# Side-chain variants of a nanobody against a HigA antidote protein

The target is a bacterial addiction module antidote protein of the HigA family. Its site combines helical surfaces, bearing both acidic and hydrophobic side chains, with neighboring loops.

Target sequence: MSKSSTTMPDNDQLPNPHPGEILLEEFLEPLALSQNALARAIDVPPRRINEIVMGKRAITADTDLRLARYFGMSEGFFLGLQADYDLMQRRRELGEQLERIAPRAA

Starting nanobody sequence: EVQLVESGGGVVQPGGSLRLSCAASGFTFSKYYMYWYRQAAGIERELIASISSDGSTYYVDSVKGRFTISRDNSENTMYLQMNSLRAEDTGLYYCARGLRRNLGLREERLRQLLYWGQGTLVTVSS

Folding the sequences together gives this model.
């Protein structure tokens, strides 16, 4: 049995982009801003930016504050993207294991 | 800089049709996802349709089959053809420039990155 949907929101089929993809595709690329230039602008090692863009490093509060100041975003914007990513990643990994936890009676 | 101008709204009877347009400028239109949102009185603005840079479309269930989103990259214009209109379709319709990727499950958080038009009013009444 298969059911195909070409419309959102099928959560199981939707991408879970790491916040580094958002940083690269929606900030760096449109601004023609290199990772090294960003790193210099926010006073962090270039490796930090590279690892974030590659999806190998989480965005921390420190990085969020620096990016928010530089790009004029609200504090917590990038950290929130990280939290969203982490929750979806782990939910997909746990699958039915969460169903074994009985909700505490409200 | 980024500008979106909606047009085509008006008053129409139930069962009628309207075609909305969104003229875009100030960015490379063909590279961006584009959206139609609507806002009924007293309700938060809600996504109703999207179209990708390559023309793939999405519709919420309440409009699927009745509304058709389209784009003309050569004229930097997005359209919404609305057929079989109902009273509950009444509201302000906003054109929005999205991102170079689909908002996906991140819609609420990524909404901060959208650019909005001023809206065009659609009133469906007998």
């Amino acid at each position: 049995m298969s059911k195909s949907s070409t419309t959102m929101p099928d959560n199981d089929q939707l991408p879970n982009p790491h916040p580094g993809e958002i940083l690269l595709e929606e900030f760096l690329e449109p601004l023609a801003l290199s990772q090294n230039a960003l790193a210099r602008a926010i006073d962090v090692p270039p490796r930090r930016i590279n690892e974030i863009v590659m999806g190998k490093r989480a965005i921390t509060a420190d990085t969020d504050l620096r990016l928010a100041r530089y790009f004029g975003m609200s504090e917590g914007f990038f950290l929130g993207l990280q939290a969203d990513y982490d929750l979806m990643q782990r939910r997909r990994e746990l699958g039915e294991q969460l169903e074994r936890i009985a909700p505490r009676a409200a | 800089e980024v500008q979106l101008v909606e047009s085509g709204g008006g008053v129409v009877q139930p069962g009628g049709s309207l075609r909305l347009s969104c003229a875009a400028s100030g960015f490379t239109f063909s590279k961006y996802y584009m959206y139609w949102y609507r806002q009924a009185a007293g309700i938060e603005r809600e996504l109703i349709a999207s179209i990708s840079s390559d023309g793939s479309t999405y519709y919420v269930d309440s409009v699927k089959g009745r509304f058709t989103i389209s784009r003309d990259n050569s004229e930097n214009t997005m359209y919404l053809q609305m057929n079989s209109l109902r009273a509950e379709d009444t509201g302000l319709y906003y054109c929005a420039r999205g991102l170079r990727r689909n908002l996906g499950l991140r819609e609420e958080r990524l909404r901060q990155l959208l650019y909005w038009g001023q809206g065009t009013l659609v009133t469906v009444s007998s």

All structures and outcomes described here are model predictions rather than experimental results. Residues are numbered sequentially along each chain, not by an antibody scheme.

The starting nanobody meets the target mainly through its third complementarity-determining region (CDR3), which holds every mutated position except 58, in CDR2. Each variant is compared with the reference, the best design so far, which is initially the starting sequence.

## Leu105Val and Leu113Arg

Against the target, Leu105Val with Leu113Arg makes for a worse predicted binder. In the reference, Leu105 rests against target Asn11, Leu14 and Met88, and Leu113 against target Phe27, Met73 and Phe77. The variant cannot be placed reliably. A charge in that hydrophobic patch is a plausible cost, although valine's shorter reach may also matter.

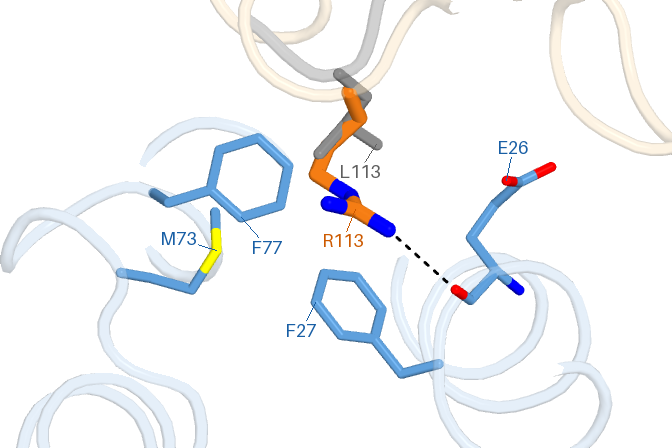
Leu113Arg, with the old side chain gray, the new one orange, and target Glu26, Phe27, Met73 and Phe77 blue. Each close-up shows one of several predicted models, with close polar atoms joined by dashes; the text goes by what most predictions agree on, which may be fewer bonds.

## Arg101Pro

Should Arg101Pro be made, recognition of the target is expected to deteriorate. Arg101 forms salt bridges with target Glu21 and Glu25 and a backbone hydrogen bond to target Glu26. Proline has neither a positive charge nor a backbone amide hydrogen, which may explain why no dependable complex emerges.

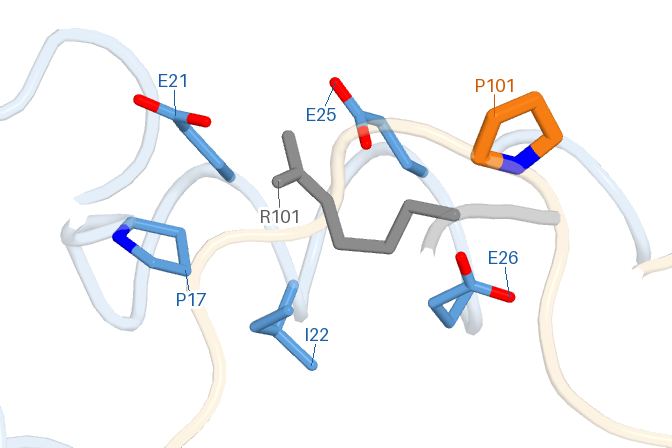
Arg101Pro laid onto the reference pose, beside target Glu21, Glu25 and Glu26.

## Leu105His

Here Leu105His is examined. Predicted binding is diminished by it. The leucine's neighbors include the hydrophobic Leu14 and Met88 of the target, which probably suit a polar imidazole less well. The histidine's own contacts remain uncertain.

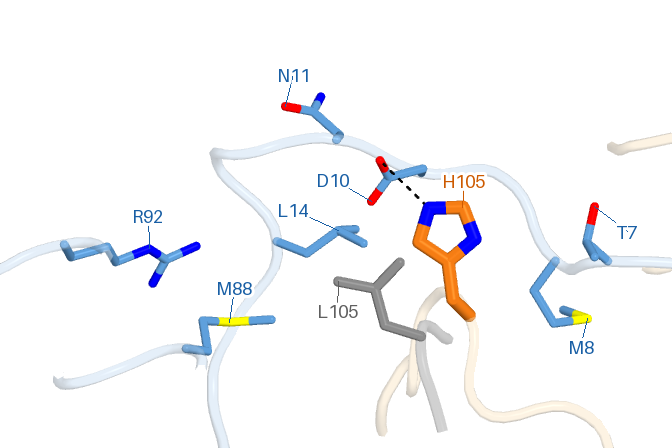
Leu105His near target Asn11, Leu14 and Met88.

## Gln112Arg

The Gln112Arg variant gains predicted affinity and becomes the reference. Like glutamine, arginine lies against target Phe77, but it adds a hydrogen bond to target Ser74, probably through its longer reach. The nanobody also shifts, bringing its Leu105 onto target Ile22. Binder Arg100 loses its backbone hydrogen bond to target Glu26, and binder Arg106 its hydrogen bond to target Asn16 and its packing against Asp84, so the gain may not be purely local.

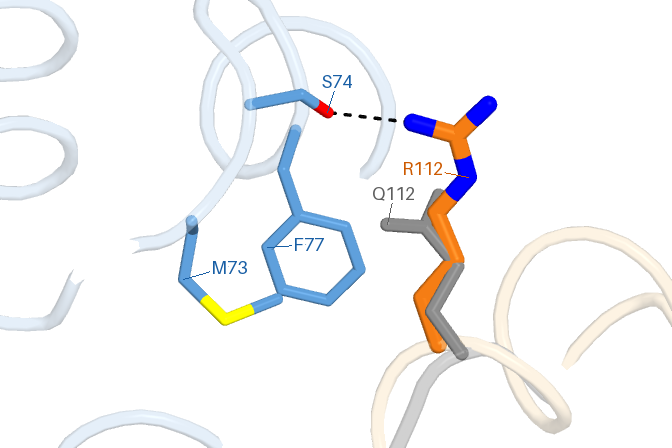
Gln112Arg beside target Met73, Ser74 and Phe77.

## Arg106Ala and Arg112Tyr

Calculations indicate that Arg106Ala with Arg112Tyr strongly disfavors complex formation. Alanine cannot keep the salt bridge from Arg106 to target Asp84, and a rigid tyrosine may fit poorly where Arg112 meets target Ser74 and Phe77. No reliable structure results, and the two effects cannot be separated.

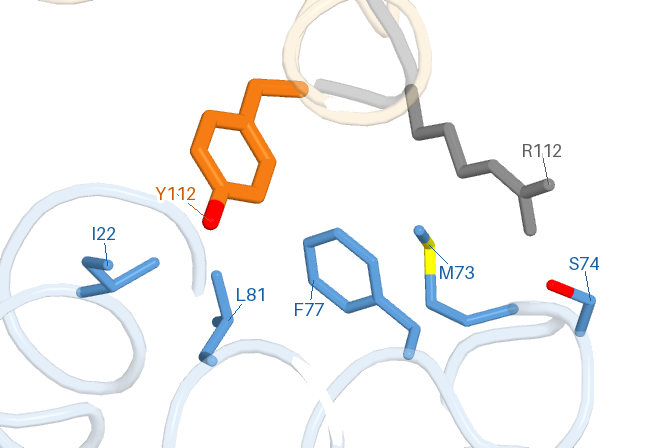
Arg112Tyr laid onto the reference pose, near target Met73, Ser74 and Phe77.

## Tyr58Gln and Asn102Tyr

Tyr58Gln with Asn102Tyr makes for a worse binder in the model. Tyr58 and Asn102 only graze target Lys3 and Pro15, whereas their replacements settle against target Met8 and Pro9, respectively. In the shifted complex, binder Leu47 reaches target Met8 and binder Arg100 engages target Glu26. However, the binder's Arg101 and Arg106 lose salt bridges to target Glu25 and Asp84, and its Leu105 leaves target Ile22. The new contacts apparently fail to repay these losses.

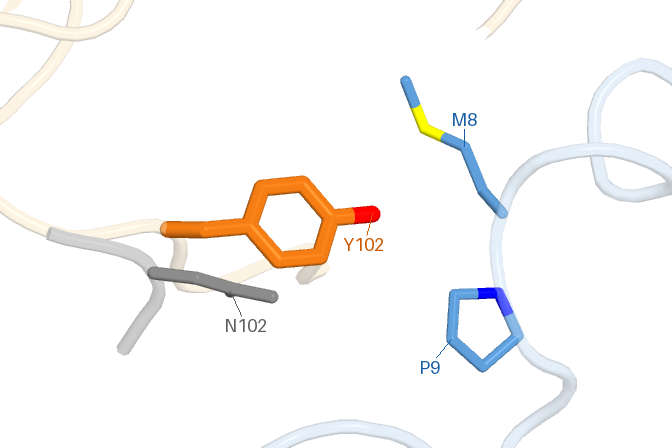
Asn102Tyr beside target Met8 and Pro9, with the old binder laid onto the new pose.

## Arg100Pro and Leu105Trp

Should Arg100Pro and Leu105Trp be made, predicted recognition deteriorates sharply. Arg100 pairs with target Glu29 and hydrogen-bonds to the backbone of target Glu25, while Leu105 touches target Ile22. The variant has no trustworthy placement. Proline may distort the loop, the bulky indole may crowd the interface, or both.

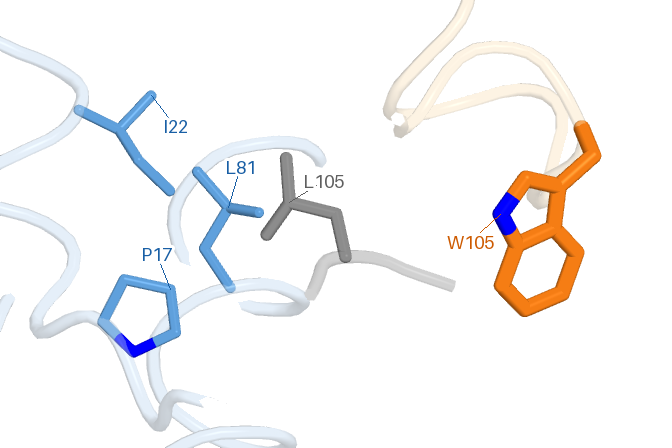
Leu105Trp laid onto the reference pose, near target Pro17, Ile22 and Leu81.

## Leu103Ile and Leu113Tyr

Here Leu103Ile and Leu113Tyr are examined together. Computed binding is greatly diminished, and the new geometry is uncertain. In the reference, Leu103 lies on target Pro17, and Leu113 on target Phe27 and Phe77. Tyrosine may be too large or polar for this aromatic patch, though isoleucine's branching near the backbone could also disturb the loop.

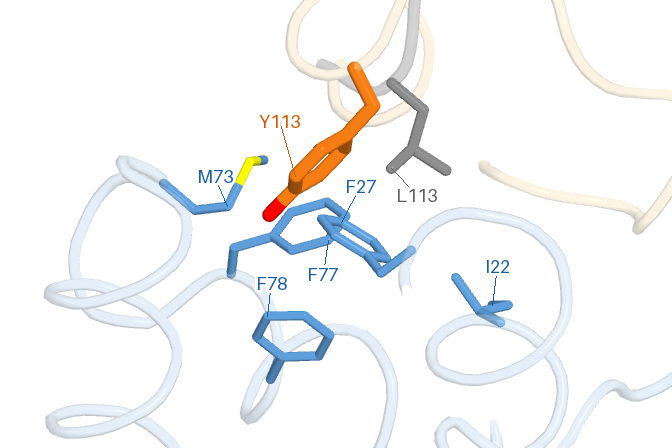
Leu113Tyr laid onto the reference pose, among target Phe27, Met73, Phe77 and Phe78.

## Tyr58Asn

The Tyr58Asn variant loses predicted affinity. Tyrosine only brushes target Lys3, and asparagine finds no lasting partner. The nanobody moves, and its Arg109 gains packing against target Asp84. These contacts do not explain the loss.

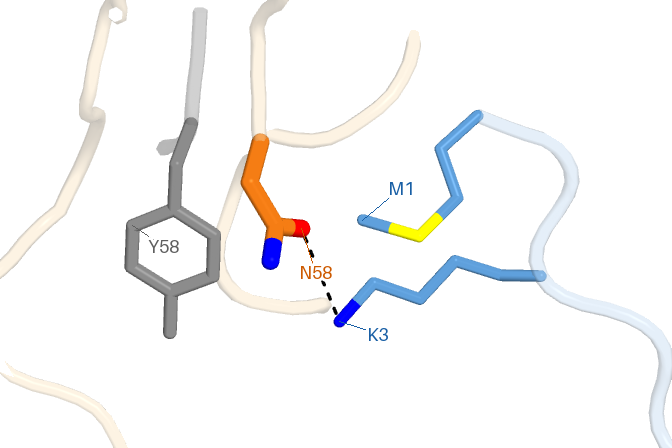
Tyr58Asn with target Met1 and Lys3.

## Arg101Tyr and Asn102Val

Calculations indicate that Arg101Tyr with Asn102Val strongly disfavors the complex, leaving its arrangement unresolved. Neutral tyrosine cannot reproduce the salt bridges from Arg101 to target Glu21 and Glu25. That seems the likelier cause, since Asn102 merely skims target Pro15, but valine could also alter the loop's shape.

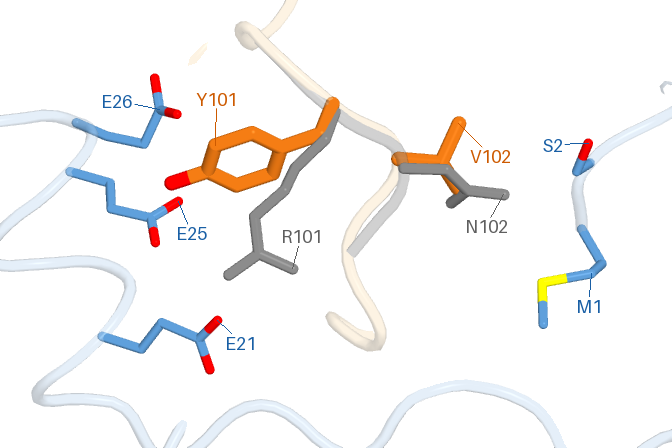
Arg101Tyr and Asn102Val laid onto the reference pose, with target Glu21, Glu25 and Glu26.

## Arg100Lys and Arg112Glu

Against the target, Arg100Lys with Arg112Glu makes for a better predicted binder, and both mutations enter the reference. Glu112 keeps the hydrogen bond to target Ser74 and the packing against Phe77 despite the reversed charge, suggesting that these contacts need no cation. Lys100 gives up arginine's links to target Glu25 and Glu29, while a shift lets binder Arg106 pack against target Asp84. The contacts do not clearly explain the gain, and neither mutation can be credited alone.

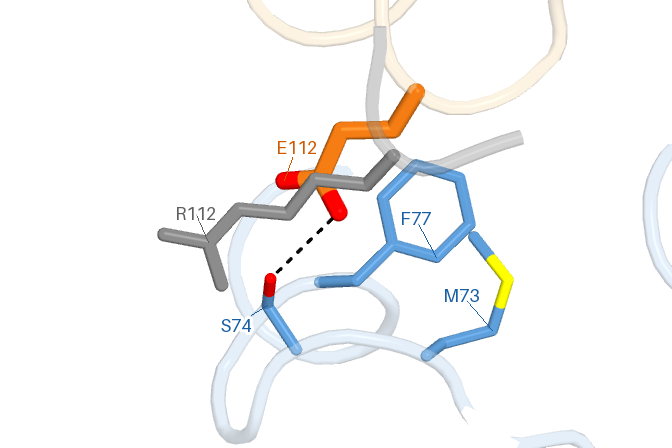
Arg112Glu beside target Met73, Ser74 and Phe77.

## Arg101Phe and Arg109Asn

Should Arg101Phe and Arg109Asn be made, recognition is expected to deteriorate severely. Arg101 pairs with target Glu21 and Glu25, while Arg109 lies along target Gly80, Leu81 and Asp84, forming a salt bridge with the aspartate. Removing positive charge opposite both acidic areas probably explains why the model finds no convincing fit.

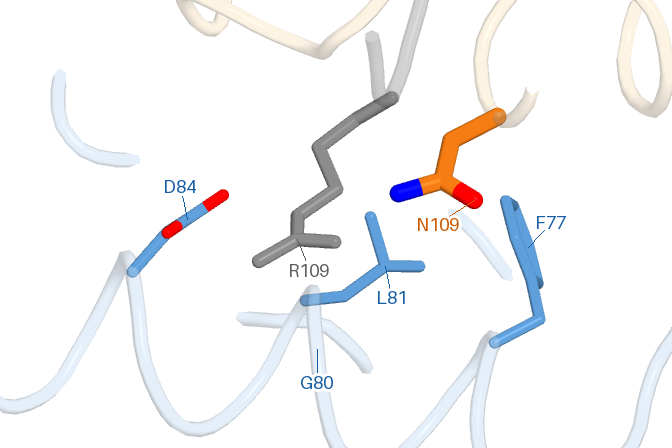
Arg109Asn near target Phe77, Gly80, Leu81 and Asp84.

## Tyr58Phe

Here Tyr58Phe is examined. Predicted binding is essentially unaffected, so the reference stands. Tyr58 now has no persistent target contact, and phenylalanine only grazes target Met8 as the pose shifts. The hydroxyl group appears to contribute little.

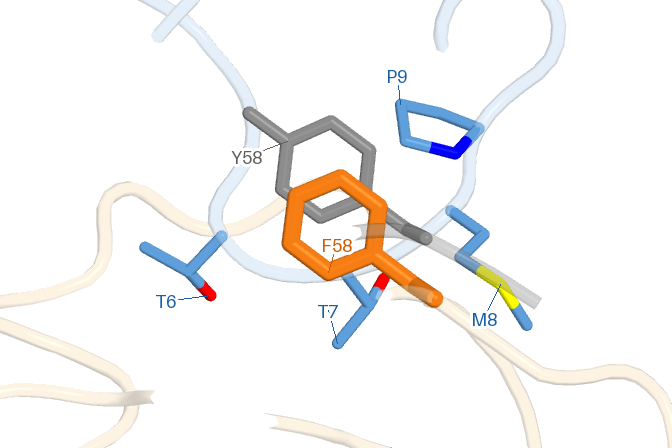
Tyr58Phe with target Thr6, Thr7, Met8 and Pro9.

## Arg101Tyr and Leu105Met

The variant with Arg101Tyr and Leu105Met loses much predicted affinity and cannot be positioned with confidence. Tyrosine again removes the charge facing target Glu21 and Glu25. Methionine could in principle replace leucine against target Ile22, so suspicion falls on position 101, although neither change is isolated.

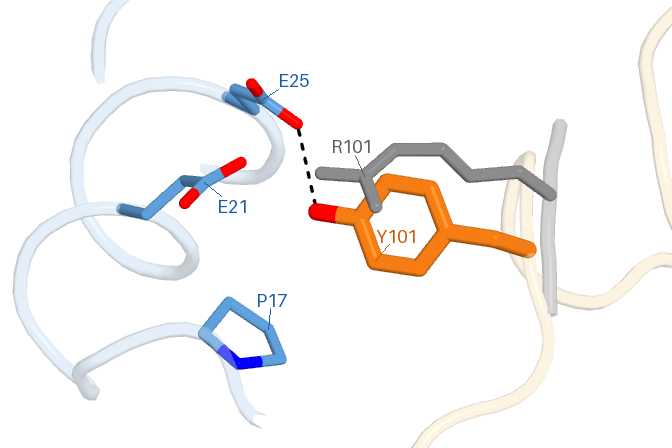
Arg101Tyr near target Pro17, Glu21 and Glu25.

## Arg109Thr

Calculations indicate that Arg109Thr disfavors complex formation. Threonine keeps contact with target Leu81 and gains Phe77, but no longer packs against target Gly80 or Asp84 and cannot form the salt bridge. Binder Leu105 also slips off target Ile22 as the pose changes. Packing by a short side chain seems a poor substitute for arginine's reach and charge.

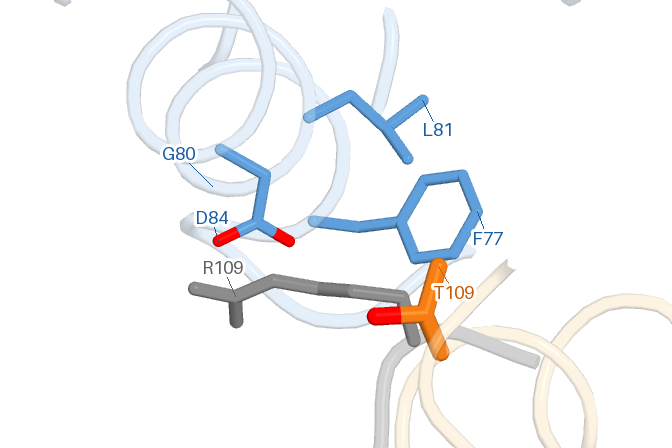
Arg109Thr beside target Phe77, Gly80, Leu81 and Asp84.

## Glu112Gly

Glu112Gly makes for a worse predicted binder. Glycine loses the hydrogen bond to target Ser74 and only brushes target Met73 and Phe77. Binder Leu113 gains contact with target Ile22 in the altered pose, apparently too little to replace a side chain that both packs and hydrogen-bonds.

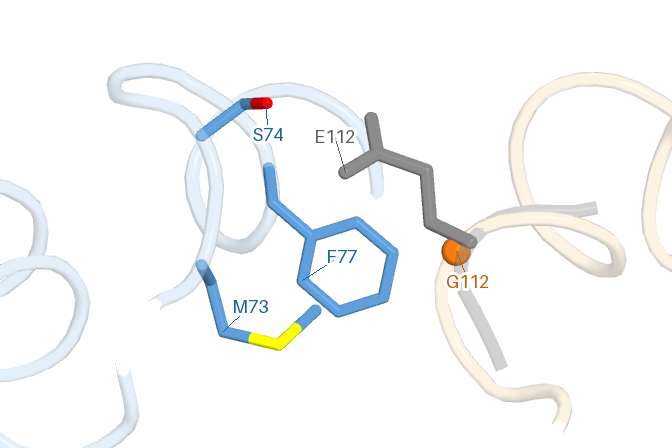
Glu112Gly beside target Met73, Ser74 and Phe77.

## Arg109Thr and Leu113Val

Should Arg109Thr and Leu113Val be combined, modelled recognition deteriorates greatly, with no well-defined complex. Arg109Thr alone, which removes a salt bridge to target Asp84, costs less against the same reference. Leu113Val therefore appears to add harm, perhaps because valine is too short to reach target Phe27 and Phe77.

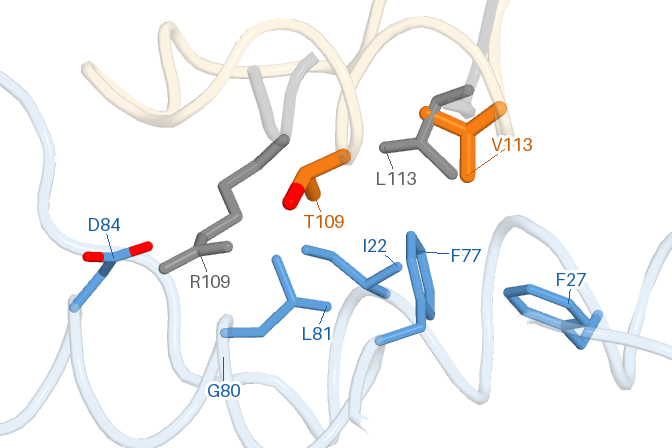
Arg109Thr and Leu113Val with target Phe27, Phe77, Leu81 and Asp84.

## Tyr58Arg and Leu99Pro

Here Tyr58Arg and Leu99Pro are examined. Predicted binding is enhanced, and both are carried forward. Position 58 still lacks a stable target partner, and Pro99 rests on target Glu26 as leucine does. The contacts change elsewhere as the nanobody shifts. Its Lys100 gains a backbone hydrogen bond to target Glu26 and a salt bridge with Glu29, and its Leu103 meets target Pro17, while its Arg106 loses packing against target Asp84. Proline may hold the loop in a favorable shape, but its share of the gain is unknown.

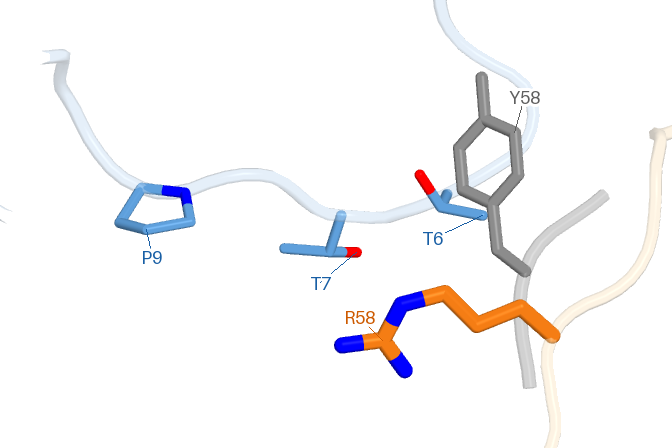
Tyr58Arg with target Thr6, Thr7 and Pro9.

## Asn102Ile

The Asn102Ile variant loses predicted affinity. Both side chains make only glancing contact with target Pro15, but the neighboring binder residue, Leu103, loses its packing against target Ile22. The cost may thus be indirect, passed along the loop by a branched side chain.

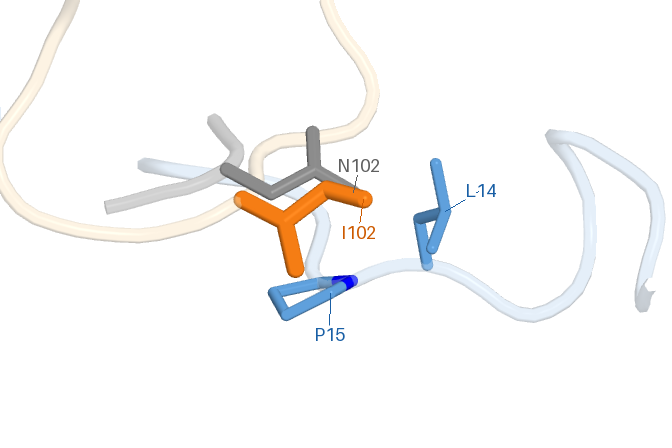
Asn102Ile beside target Leu14 and Pro15.

## The resulting design

The best design carries Tyr58Arg, Leu99Pro, Arg100Lys and Gln112Glu, the last reached by way of arginine. It is predicted to bind far better than the starting nanobody, with moderate confidence in the modelled interface.

Its sequence: EVQLVESGGGVVQPGGSLRLSCAASGFTFSKYYMYWYRQAAGIERELIASISSDGSTRYVDSVKGRFTISRDNSENTMYLQMNSLRAEDTGLYYCARGPKRNLGLREERLRELLYWGQGTLVTVSS

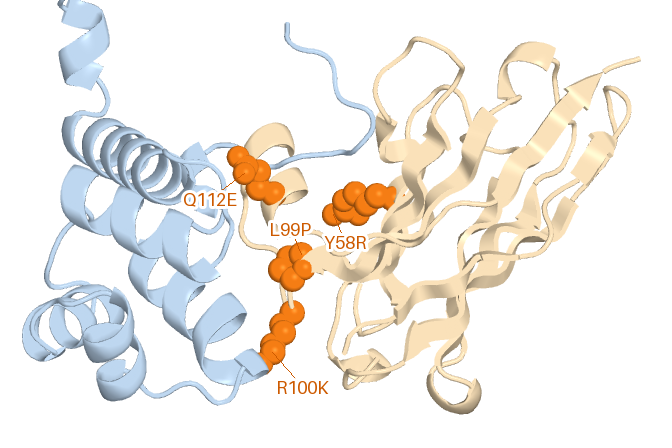
The whole complex, with the target pale blue, the binder pale orange, and side chains that differ from the start as orange spheres.

## What the target asks of a binder

The predictions favor a CDR3 that sets positive charges against the target's acidic residues. Binder Arg101 pairs with target Glu21 and Glu25, binder Arg106 and Arg109 with target Asp84, and binder Lys100 with target Glu29. Single mutations support Arg101 and Arg109 most directly.

The hydrophobic surfaces favor leucines: binder Leu103 on target Pro17 and Ile22, binder Leu105 on target Ile22 and Leu81, and binder Leu113 on target Phe27 and Phe77. Binder position 112 does best with a long polar side chain that lies against target Phe77 while hydrogen-bonding to Ser74, as both arginine and glutamate do. Binder Pro99 and Arg58 are supported only as a pair.

The predictions argue against neutralizing the binder's salt-bridging arginines, changing the size or polarity of these leucines, or placing glycine at 112, isoleucine at 102 or asparagine at 58. They also favor keeping the central salt bridges over gaining contacts near the target's amino terminus.